Biochemist: The target is a pyrophosphorylase from a Chloroflexota bacterium.

Target sequence: MAGRVLSTPEAVQSAQRLQTILAGSLTNDLRQLQQLGTELSNPNNWDGPIAAKFRGEWPNESKALQQAITNLEQLQKQAQTILQNIMKAGGA

Starting binder: HSIFSAIEQVEKIKPTLRRIKRKYEEILRDNEGSEDLRFVRRRLKAIEAALANLDIFEEFLEKIS

A model of the two together, with the target as the first chain:
């Protein structure tokens, strides 16, 4: 078992907690938000003047959200590599 | 250098999430009292969680940079 992270046991705990938070929920939450927006854009699910305004705006915001999800997925892989390298250095 | 790039990516994502958060907040404000908006409220909480997690992640990257 690798065992040790960079400086202290507290740093190990913090790095592991952060990795769990990022790996466990973040892009999933964003994908759920994208799905909700798509559901709200369907008049069979939600209609009326406010819904019509949302429907008109959602295609642009959905594209921005998809780009954010794609960027976040790349960021999460990069961050996991960084955290693993920190944890390996501590384990030597 | 690689850590700095990750910080820049977080800073690009946060404004997009804030715009989406404001859009859901407007829906809730304009429809106060409707029970049909429970799924909007749940999704707003997910956006808030994502922003908080990005803040925690960014803070960590800054400390190790």
């Amino acid at each position: 078992m690798a065992g040790r992270v960079l400086s202290t046991p507290e740093a190990v705990q913090s790095a592991q907690r952060l990795q769990t938070i990022l790996a466990g929920s973040l892009t999933n939450d964003l994908r759920q938000l994208q799905q909700l927006g798509t559901e709200l854009s369907n008049p069979n699910n939600w209609d009326g003047p406010i819904a019509a305004k949302f429907r008109g705006e959602w295609p642009n915001e959905s594209k921005a959200l998809q780009q954010a999800i794609t960027n976040l997925e790349q960021l999460q892989k990069q961050a996991q590599t960084i955290l693993q390298n920190i944890m390996k250095a501590g384990g030597a | 250098h690689s850590i700095f790039s990750a910080i820049e990516q977080v800073e690009k994502i946060k404004p997009t999430l804030r715009r989406i958060k404001r859009k859901y907040e407007e829906i809730l404000r304009d429809n106060e009292g409707s029970e049909d908006l429970r799924f909007v409220r749940r999704r707003l909480k997910a956006i808030e969680a994502a922003l908080a997690n990005l803040d925690i992640f960014e803070e960590f990257l800054e400390k190790i940079s």

Structural biologist: All structures and binding effects here are estimated by modeling, and none has been tested experimentally.

Biochemist: What happens with glutamate in place of the binder's Arg43, in its second helix?

Structural biologist: The starting binder has no reliable placement, so the arginine has no known partners. Predicted affinity decreases. The variant's placement is just as uncertain, leaving no contacts to explain the cost of reversing the charge.

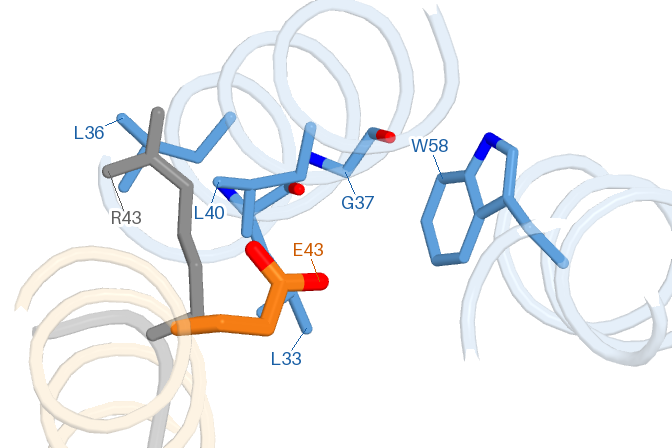
Glutamate (orange) in place of Arg43 (gray, from the old binder overlaid on the new pose), with target Leu33, Leu36, Leu40 and Trp58 in blue. Here and below, any dashes link polar atoms that lie close in one sampled model; only those that persist from model to model count as bonds in the text.

Biochemist: And valine in place of Ile3, in the binder's first helix?

Structural biologist: Ile3 likewise has no dependable contacts. Predicted affinity is essentially unchanged. The smaller valine grazes target Ile82, and the starting sequence remains the current lead.

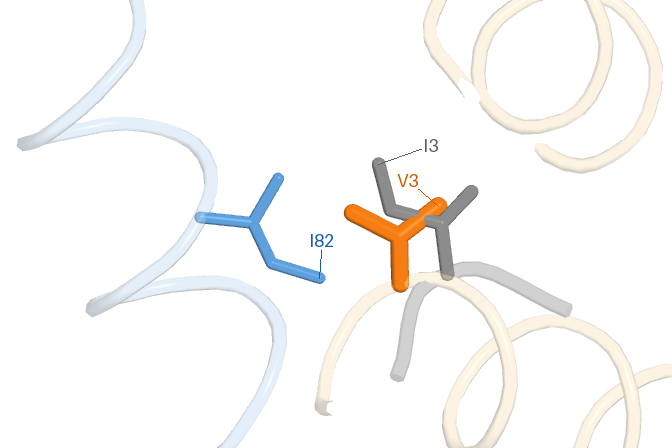
Valine in place of Ile3, with target Ile82.

Biochemist: Suppose the binder has alanine in place of Ser2, glutamate in place of Phe60 and leucine in place of Ile64.

Structural biologist: From that same uncertain placement, predicted affinity increases, and this becomes the current lead. Ala2 rests on target Ile82. Glu60 forms a salt bridge with target Arg17, hydrogen-bonds to Ser14 and lies against Leu18. Leu64 nestles among the target's Ala11, Ser14, Ala15 and Ile86. Pairing charges beside a hydrophobic contact could help fix the binder's position, though the three substitutions share the credit.

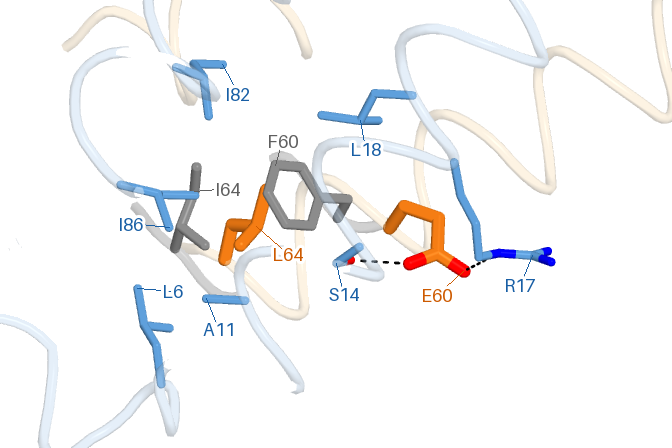
Glutamate in place of Phe60 and leucine in place of Ile64, with target Ala11, Ser14, Arg17, Leu18 and Ile86.

Biochemist: What about isoleucine in place of Ala46, midway along the binder's second helix?

Structural biologist: The alanine touches target Leu33. Predicted affinity increases greatly, so this substitution is carried forward. Isoleucine keeps that contact and reaches target Asp29 and Gln32, probably covering surface that a methyl group leaves open. Other contacts shift too: binder Asp36 meets target Trp46, while binder Lys23 loses a salt bridge to target Glu61.

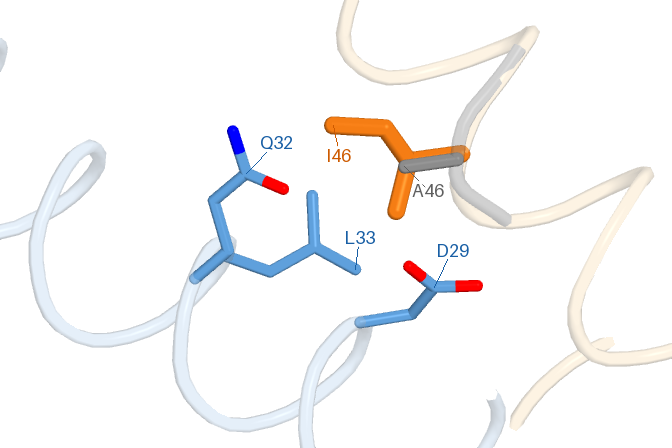
Isoleucine in place of Ala46, with target Asp29, Gln32 and Leu33.

Biochemist: In the binder's first helix, how does tyrosine in place of Ile13 fare?

Structural biologist: Ile13 sits against target Asn71 and Leu72. There is a large decrease in predicted affinity. Tyrosine finds no stable partner, suggesting that its long, rigid ring cannot settle where the compact isoleucine fits.

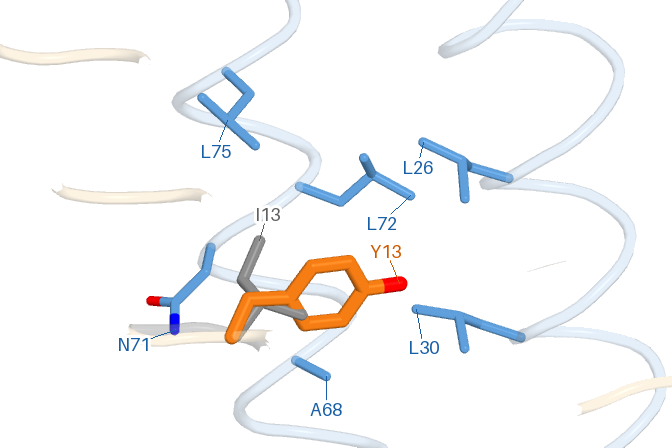
Tyrosine in place of Ile13, with target Ala68, Asn71, Leu72 and Leu75.

Biochemist: Take isoleucine in place of Thr16, isoleucine in place of Arg43 and glutamine in place of Ser65.

Structural biologist: Thr16 touches target Ala64, and the terminal Ser65 has no lasting contact. Arg43 lies along target Leu33 and Phe54, hydrogen-bonds to the Leu33 backbone and forms a salt bridge with Glu61. Predicted affinity decreases. Both isoleucines add packing, Ile16 on target Gln67 and Ala68 and Ile43 on target Leu36 and Leu40, while Gln65 stays free. Arginine's polar bonds vanish, as does a hydrogen bond from binder Tyr24 to target Glu61. Those losses may outweigh the added packing.

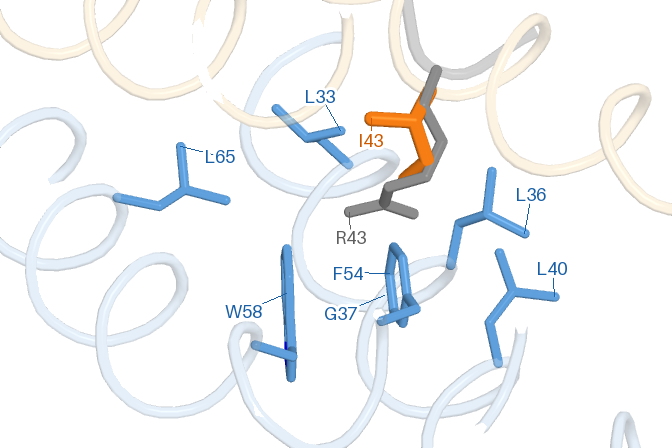
Isoleucine in place of Arg43, with target Leu33, Leu36, Leu40 and Phe54.

Biochemist: What if isoleucine in place of Arg43 comes with leucine in place of Tyr24 and phenylalanine in place of Leu64?

Structural biologist: Tyr24 leans on and hydrogen-bonds to target Glu61, Arg43 pairs with that same glutamate, and Leu64 occupies the target's Ala11 and Ala15 patch. Predicted affinity decreases sharply. Leu24 moves to target Phe54, Ile43 makes only nonpolar contacts, and Phe64 gains target Leu6 but loses Ala15. Binder Arg19 picks up Glu61, apparently without making up the loss. No one substitution can be singled out.

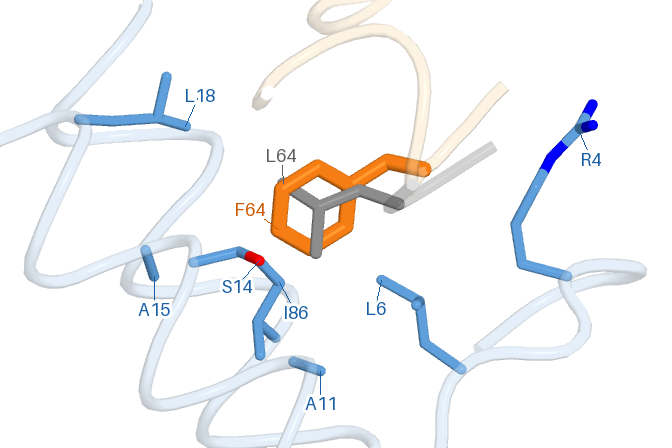
Phenylalanine in place of Leu64, with target Leu6, Ala11, Ser14, Ala15 and Ile86.

Biochemist: How about leucine in place of the binder's Ile20?

Structural biologist: This first-helix residue rests on target Glu61 and Leu65. Predicted affinity holds about steady, and the current lead stays. Leucine keeps both partners, so the site seems to accept either branching pattern.

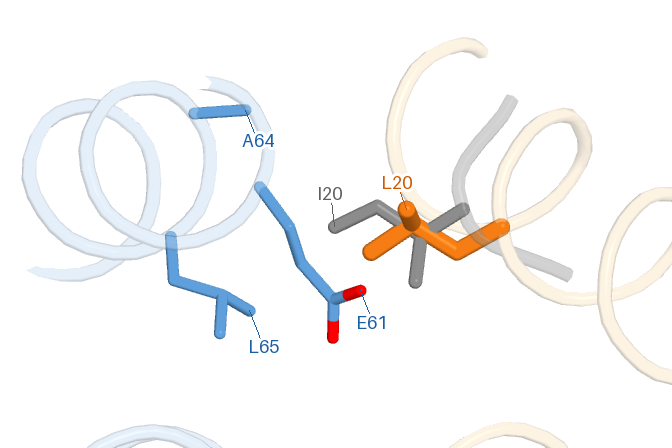
Leucine in place of Ile20, with target Glu61, Ala64 and Leu65.

Biochemist: One helical turn earlier, what does glutamine in place of Leu17 do?

Structural biologist: Leu17 lies against target Leu30. Predicted affinity decreases substantially. Glutamine only brushes the target's Leu30, Ala64, Leu65 and Ala68. An amide among these nonpolar side chains probably gives up water without finding hydrogen bonds in return.

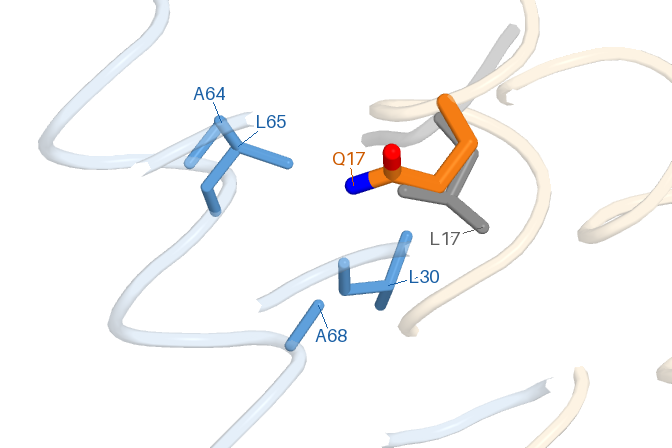
Glutamine in place of Leu17, with target Leu30, Ala64, Leu65 and Ala68.

Biochemist: Near the binder's C-terminus, consider arginine in place of Lys63.

Structural biologist: The lysine is close to another positive charge, target Arg17. No appreciable change in predicted affinity follows, and the lysine is retained. Arginine skims target Leu6 and Ser14, presumably too lightly to matter.

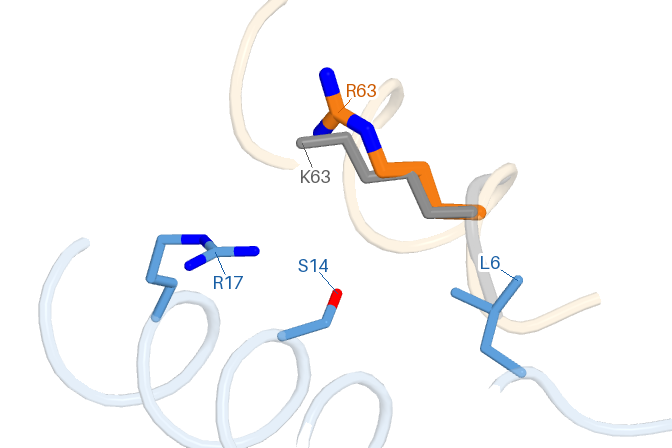
Arginine in place of Lys63, with target Leu6, Ser14 and Arg17.

Biochemist: And tryptophan in place of Leu37, phenylalanine in place of Val40 and isoleucine in place of Ala50, all in the binder's second helix?

Structural biologist: Leu37 rests on target Ile50. Val40 grazes target Trp46 and Ile50, and Ala50 grazes target Leu26, Asp29 and Leu30. Together the substitutions decrease predicted affinity. Phe40 and Ile50 of the binder firm up those light contacts and add target Phe54 and Leu33, respectively, but Trp37 has no steady partner. The combined bulk may disturb the fit, although the contacts don't settle the cause.

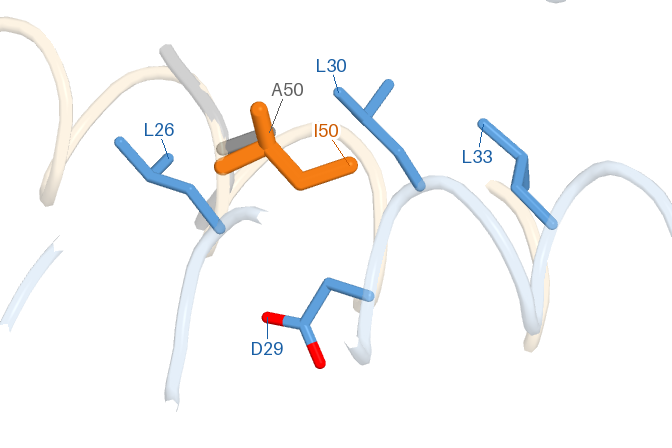
Isoleucine in place of Ala50, with target Leu26, Asp29, Leu30 and Leu33.

Biochemist: What comes of methionine in place of the binder's Glu60?

Structural biologist: The glutamate pairs with target Arg17, hydrogen-bonds to Ser14 and touches Leu18. The decrease in predicted affinity is large. Methionine still lies against Arg17 and Leu18 but makes neither polar bond, and binder Leu64 slips off target Ala15. This substitution stands alone, so it points to the carboxylate as an anchor.

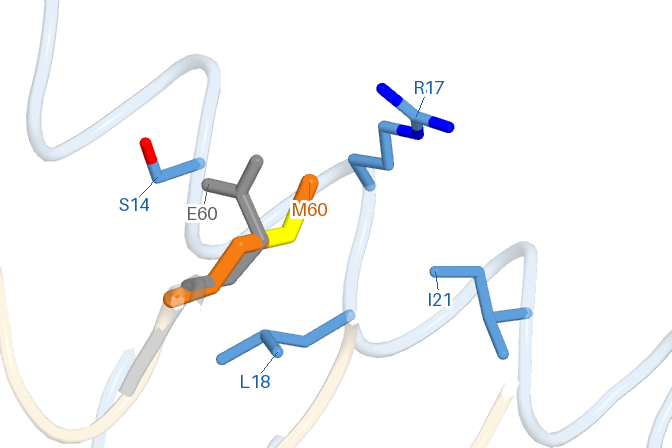
Methionine in place of Glu60, with target Ser14, Arg17, Leu18 and Ile21.

Biochemist: Now take aspartate in place of Ala6, threonine in place of Ile27 and arginine in place of Leu64.

Structural biologist: Ala6 touches target Gln78, Ile27 touches target Lys53, and Leu64 covers the target's Ala11 and Ala15 patch. Predicted affinity decreases steeply. Thr27 hydrogen-bonds to target Lys53, but Asp6 lands on target Leu75 and Arg64 abandons its patch for target Leu18. Binder Ile3 also loses target Ile82. Setting charges against leucines is a plausible cost, though neither is examined separately.

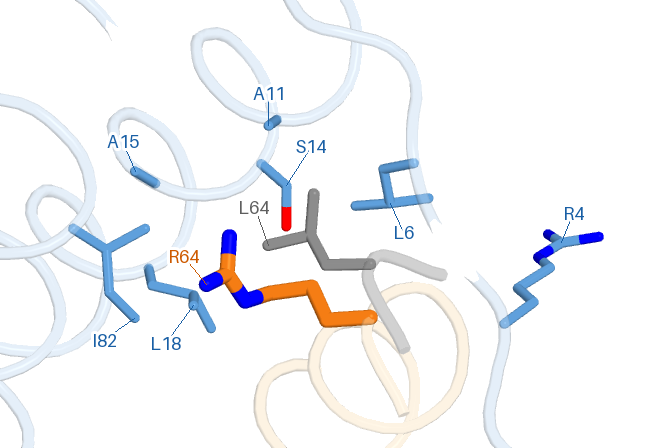
Arginine in place of Leu64, with target Ala11, Ser14, Ala15 and Leu18.

Biochemist: What about alanine in place of Tyr24, asparagine in place of Arg42 and tyrosine in place of Leu64?

Structural biologist: Tyr24 bonds to target Glu61, Arg42 skims target Gln32 and Leu36, and Leu64 sits in its usual patch. This combination brings a large decrease in predicted affinity. Ala24 has no steady contact, and Asn42 only brushes target Leu36. Tyr64 hydrogen-bonds to target Ser14 but leaves Ala11 and Ala15. Every replacement for Leu64 so far loses Ala15, hinting that leucine fits better, though each comes with other substitutions.

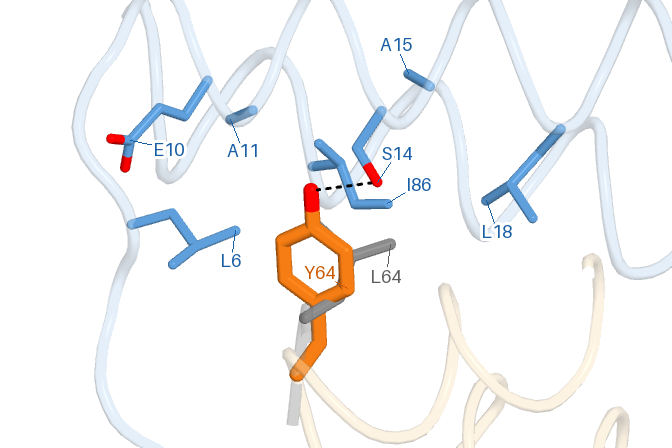
Tyrosine in place of Leu64, with target Leu6, Ala11, Ser14, Ala15 and Ile86.

Biochemist: Along the binder's first helix, suppose we have aspartate in place of Ser5, threonine in place of Gln9 and arginine in place of Lys23.

Structural biologist: Ser5 hydrogen-bonds to target Gln78, Gln9 hydrogen-bonds to target Gln74 and touches Leu75, and Lys23 grazes target Glu57. Predicted affinity increases, and all three join the current lead. Thr9 fits against target Asn71 and Leu75 and takes over the bond to Gln78, which Asp5 now merely brushes. Arg23 settles on target Glu57, and binder Asp30 gains a salt bridge to target Lys53. Threonine's methyl and hydroxyl seem suited to this mixed surface, but the gain belongs to the group.

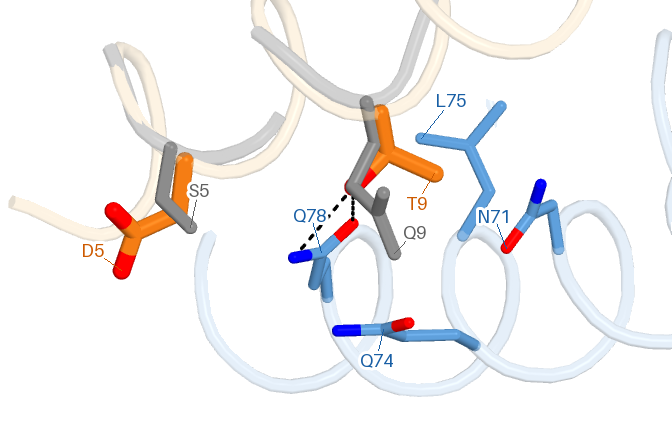
Threonine in place of Gln9 and aspartate in place of Ser5, with target Asn71, Gln74, Leu75 and Gln78.

Biochemist: How does that binder respond to aspartate in place of Ser34, histidine in place of Asn53 and glutamine in place of Ser65?

Structural biologist: Ser34, in the connecting loop, skims target Ile50. Asn53 hydrogen-bonds to target Ser25 and touches Leu26, while Ser65 is free. Predicted affinity is much the same, so none is kept. His53 reproduces asparagine's contacts, Asp34 lies closer against target Ile50, and Gln65 stays free. Preserving the hydrogen bond may explain the tolerance.

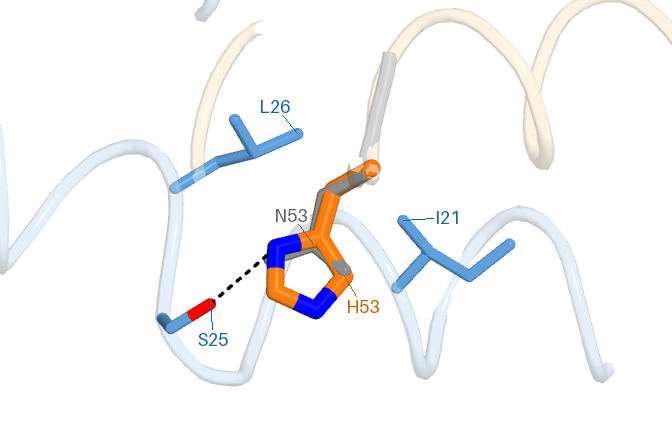
Histidine in place of Asn53, with target Ile21, Ser25 and Leu26.

Biochemist: And isoleucine in place of Arg43 by itself?

Structural biologist: In the current lead, Arg43 still contacts target Leu33, Phe54 and Glu61. Predicted affinity decreases. Isoleucine adds target Leu36 and Leu40 but loses the backbone hydrogen bond and salt bridge. Binder Tyr24 and Asp30 also lose their polar bonds. Binder Arg19 steps in at target Glu61, yet a side chain of isoleucine's size seemingly covers too little to compensate.

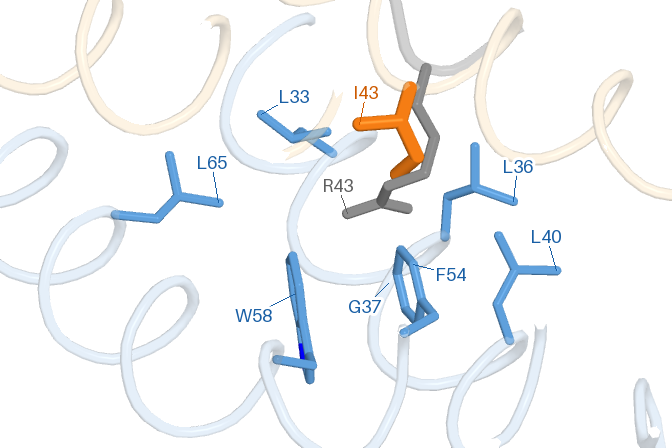
Isoleucine in place of Arg43, with target Leu33, Leu36, Leu40 and Phe54.

Biochemist: What happens with glutamine in place of Arg43, tryptophan in place of Ile46 and methionine in place of Leu61?

Structural biologist: Arg43 has those same partners, Ile46 sits on target Asp29 and Leu33, and binder Leu61 touches target Leu18. Here predicted affinity decreases greatly. Gln43 keeps the backbone hydrogen bond but loses target Glu61, as does binder Tyr24. Trp46 of the binder shifts from target Asp29 toward Gln32 and Leu36, while Met61 adds target Ile82. The missing charge and the oversized ring could both contribute.

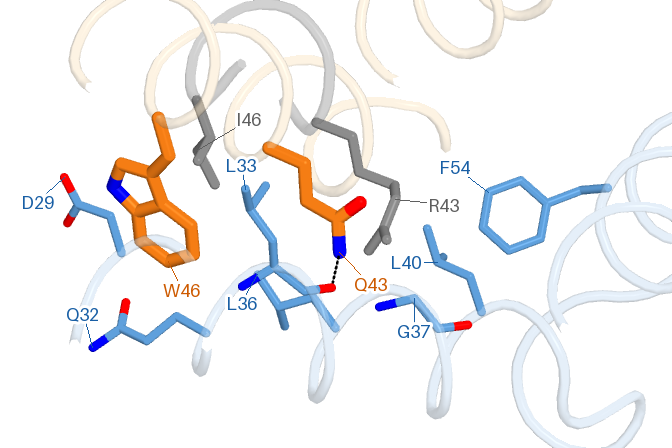
Glutamine in place of Arg43 and tryptophan in place of Ile46, with target Asp29, Gln32, Leu33 and Leu36.

Biochemist: Consider isoleucine in place of Tyr24, tyrosine in place of Phe39 and phenylalanine in place of Arg43.

Structural biologist: Tyr24 and Arg43 both bond to target Glu61, and Phe39 rests on target Leu40 and Trp46. Predicted affinity is roughly unchanged, so the current lead stands. Phe43 spreads across the target's Leu33, Leu36, Gly37, Leu40 and Trp58. Ile24 meets target Phe54, while Tyr39 makes only glancing contacts. In this combination, broad hydrophobic packing may offset the lost polar bonds.

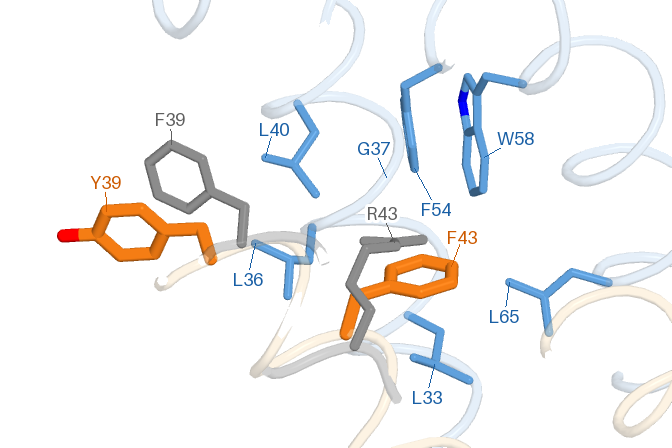
Phenylalanine in place of Arg43 and tyrosine in place of Phe39, with target Leu33, Leu36, Gly37, Leu40 and Trp58.

Biochemist: Which design comes out best overall?

Structural biologist: It carries Ala2, Asp5, Thr9, Arg23, Ile46, Glu60 and Leu64. Its modeled interface is confident, and its predicted affinity is far above that of the start.

Final binder: HAIFDAIETVEKIKPTLRRIKRRYEEILRDNEGSEDLRFVRRRLKIIEAALANLDIFEEELEKLS

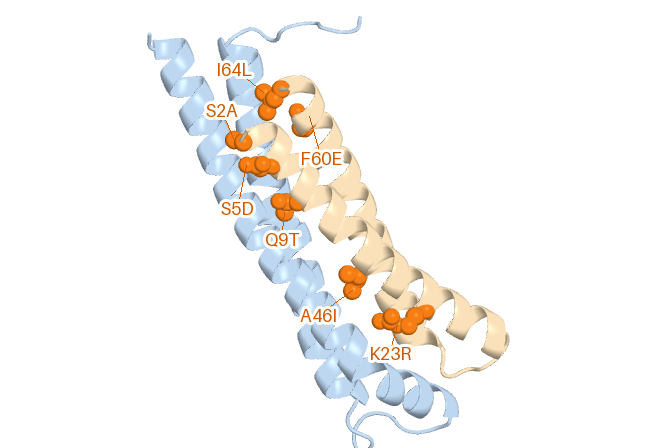
The final complex, with the target pale blue, the binder pale orange and side chains that differ from the start as orange spheres.

Biochemist: So what does this target want from a binder?

Structural biologist: The predictions favor two helices presenting moderately sized hydrophobic side chains, with well-placed polar partners. Single substitutions give the clearest support: binder Ile46 on target Asp29 and Leu33, Ile13 on target Asn71 and Leu72, Leu17 on target Leu30, and Glu60 paired with target Arg17 and Ser14. Binder Phe57 also lies among target Leu18, Ile21, Leu22 and Leu75, though it is never varied.

Combined substitutions suggest leucine at binder position 64 and threonine at 9. Arg43 and Tyr24 engage target Glu61, although a variant with phenylalanine and isoleucine at those positions does about as well. Binder positions 20, 53 and 63 tolerate similar side chains.

The models argue against tyrosine at binder position 13, glutamine at 17, losing the carboxylate at 60, and isoleucine or glutamate at 43. Less certainly, they disfavor aromatic or charged residues at 64 and tryptophan at 37 or 46.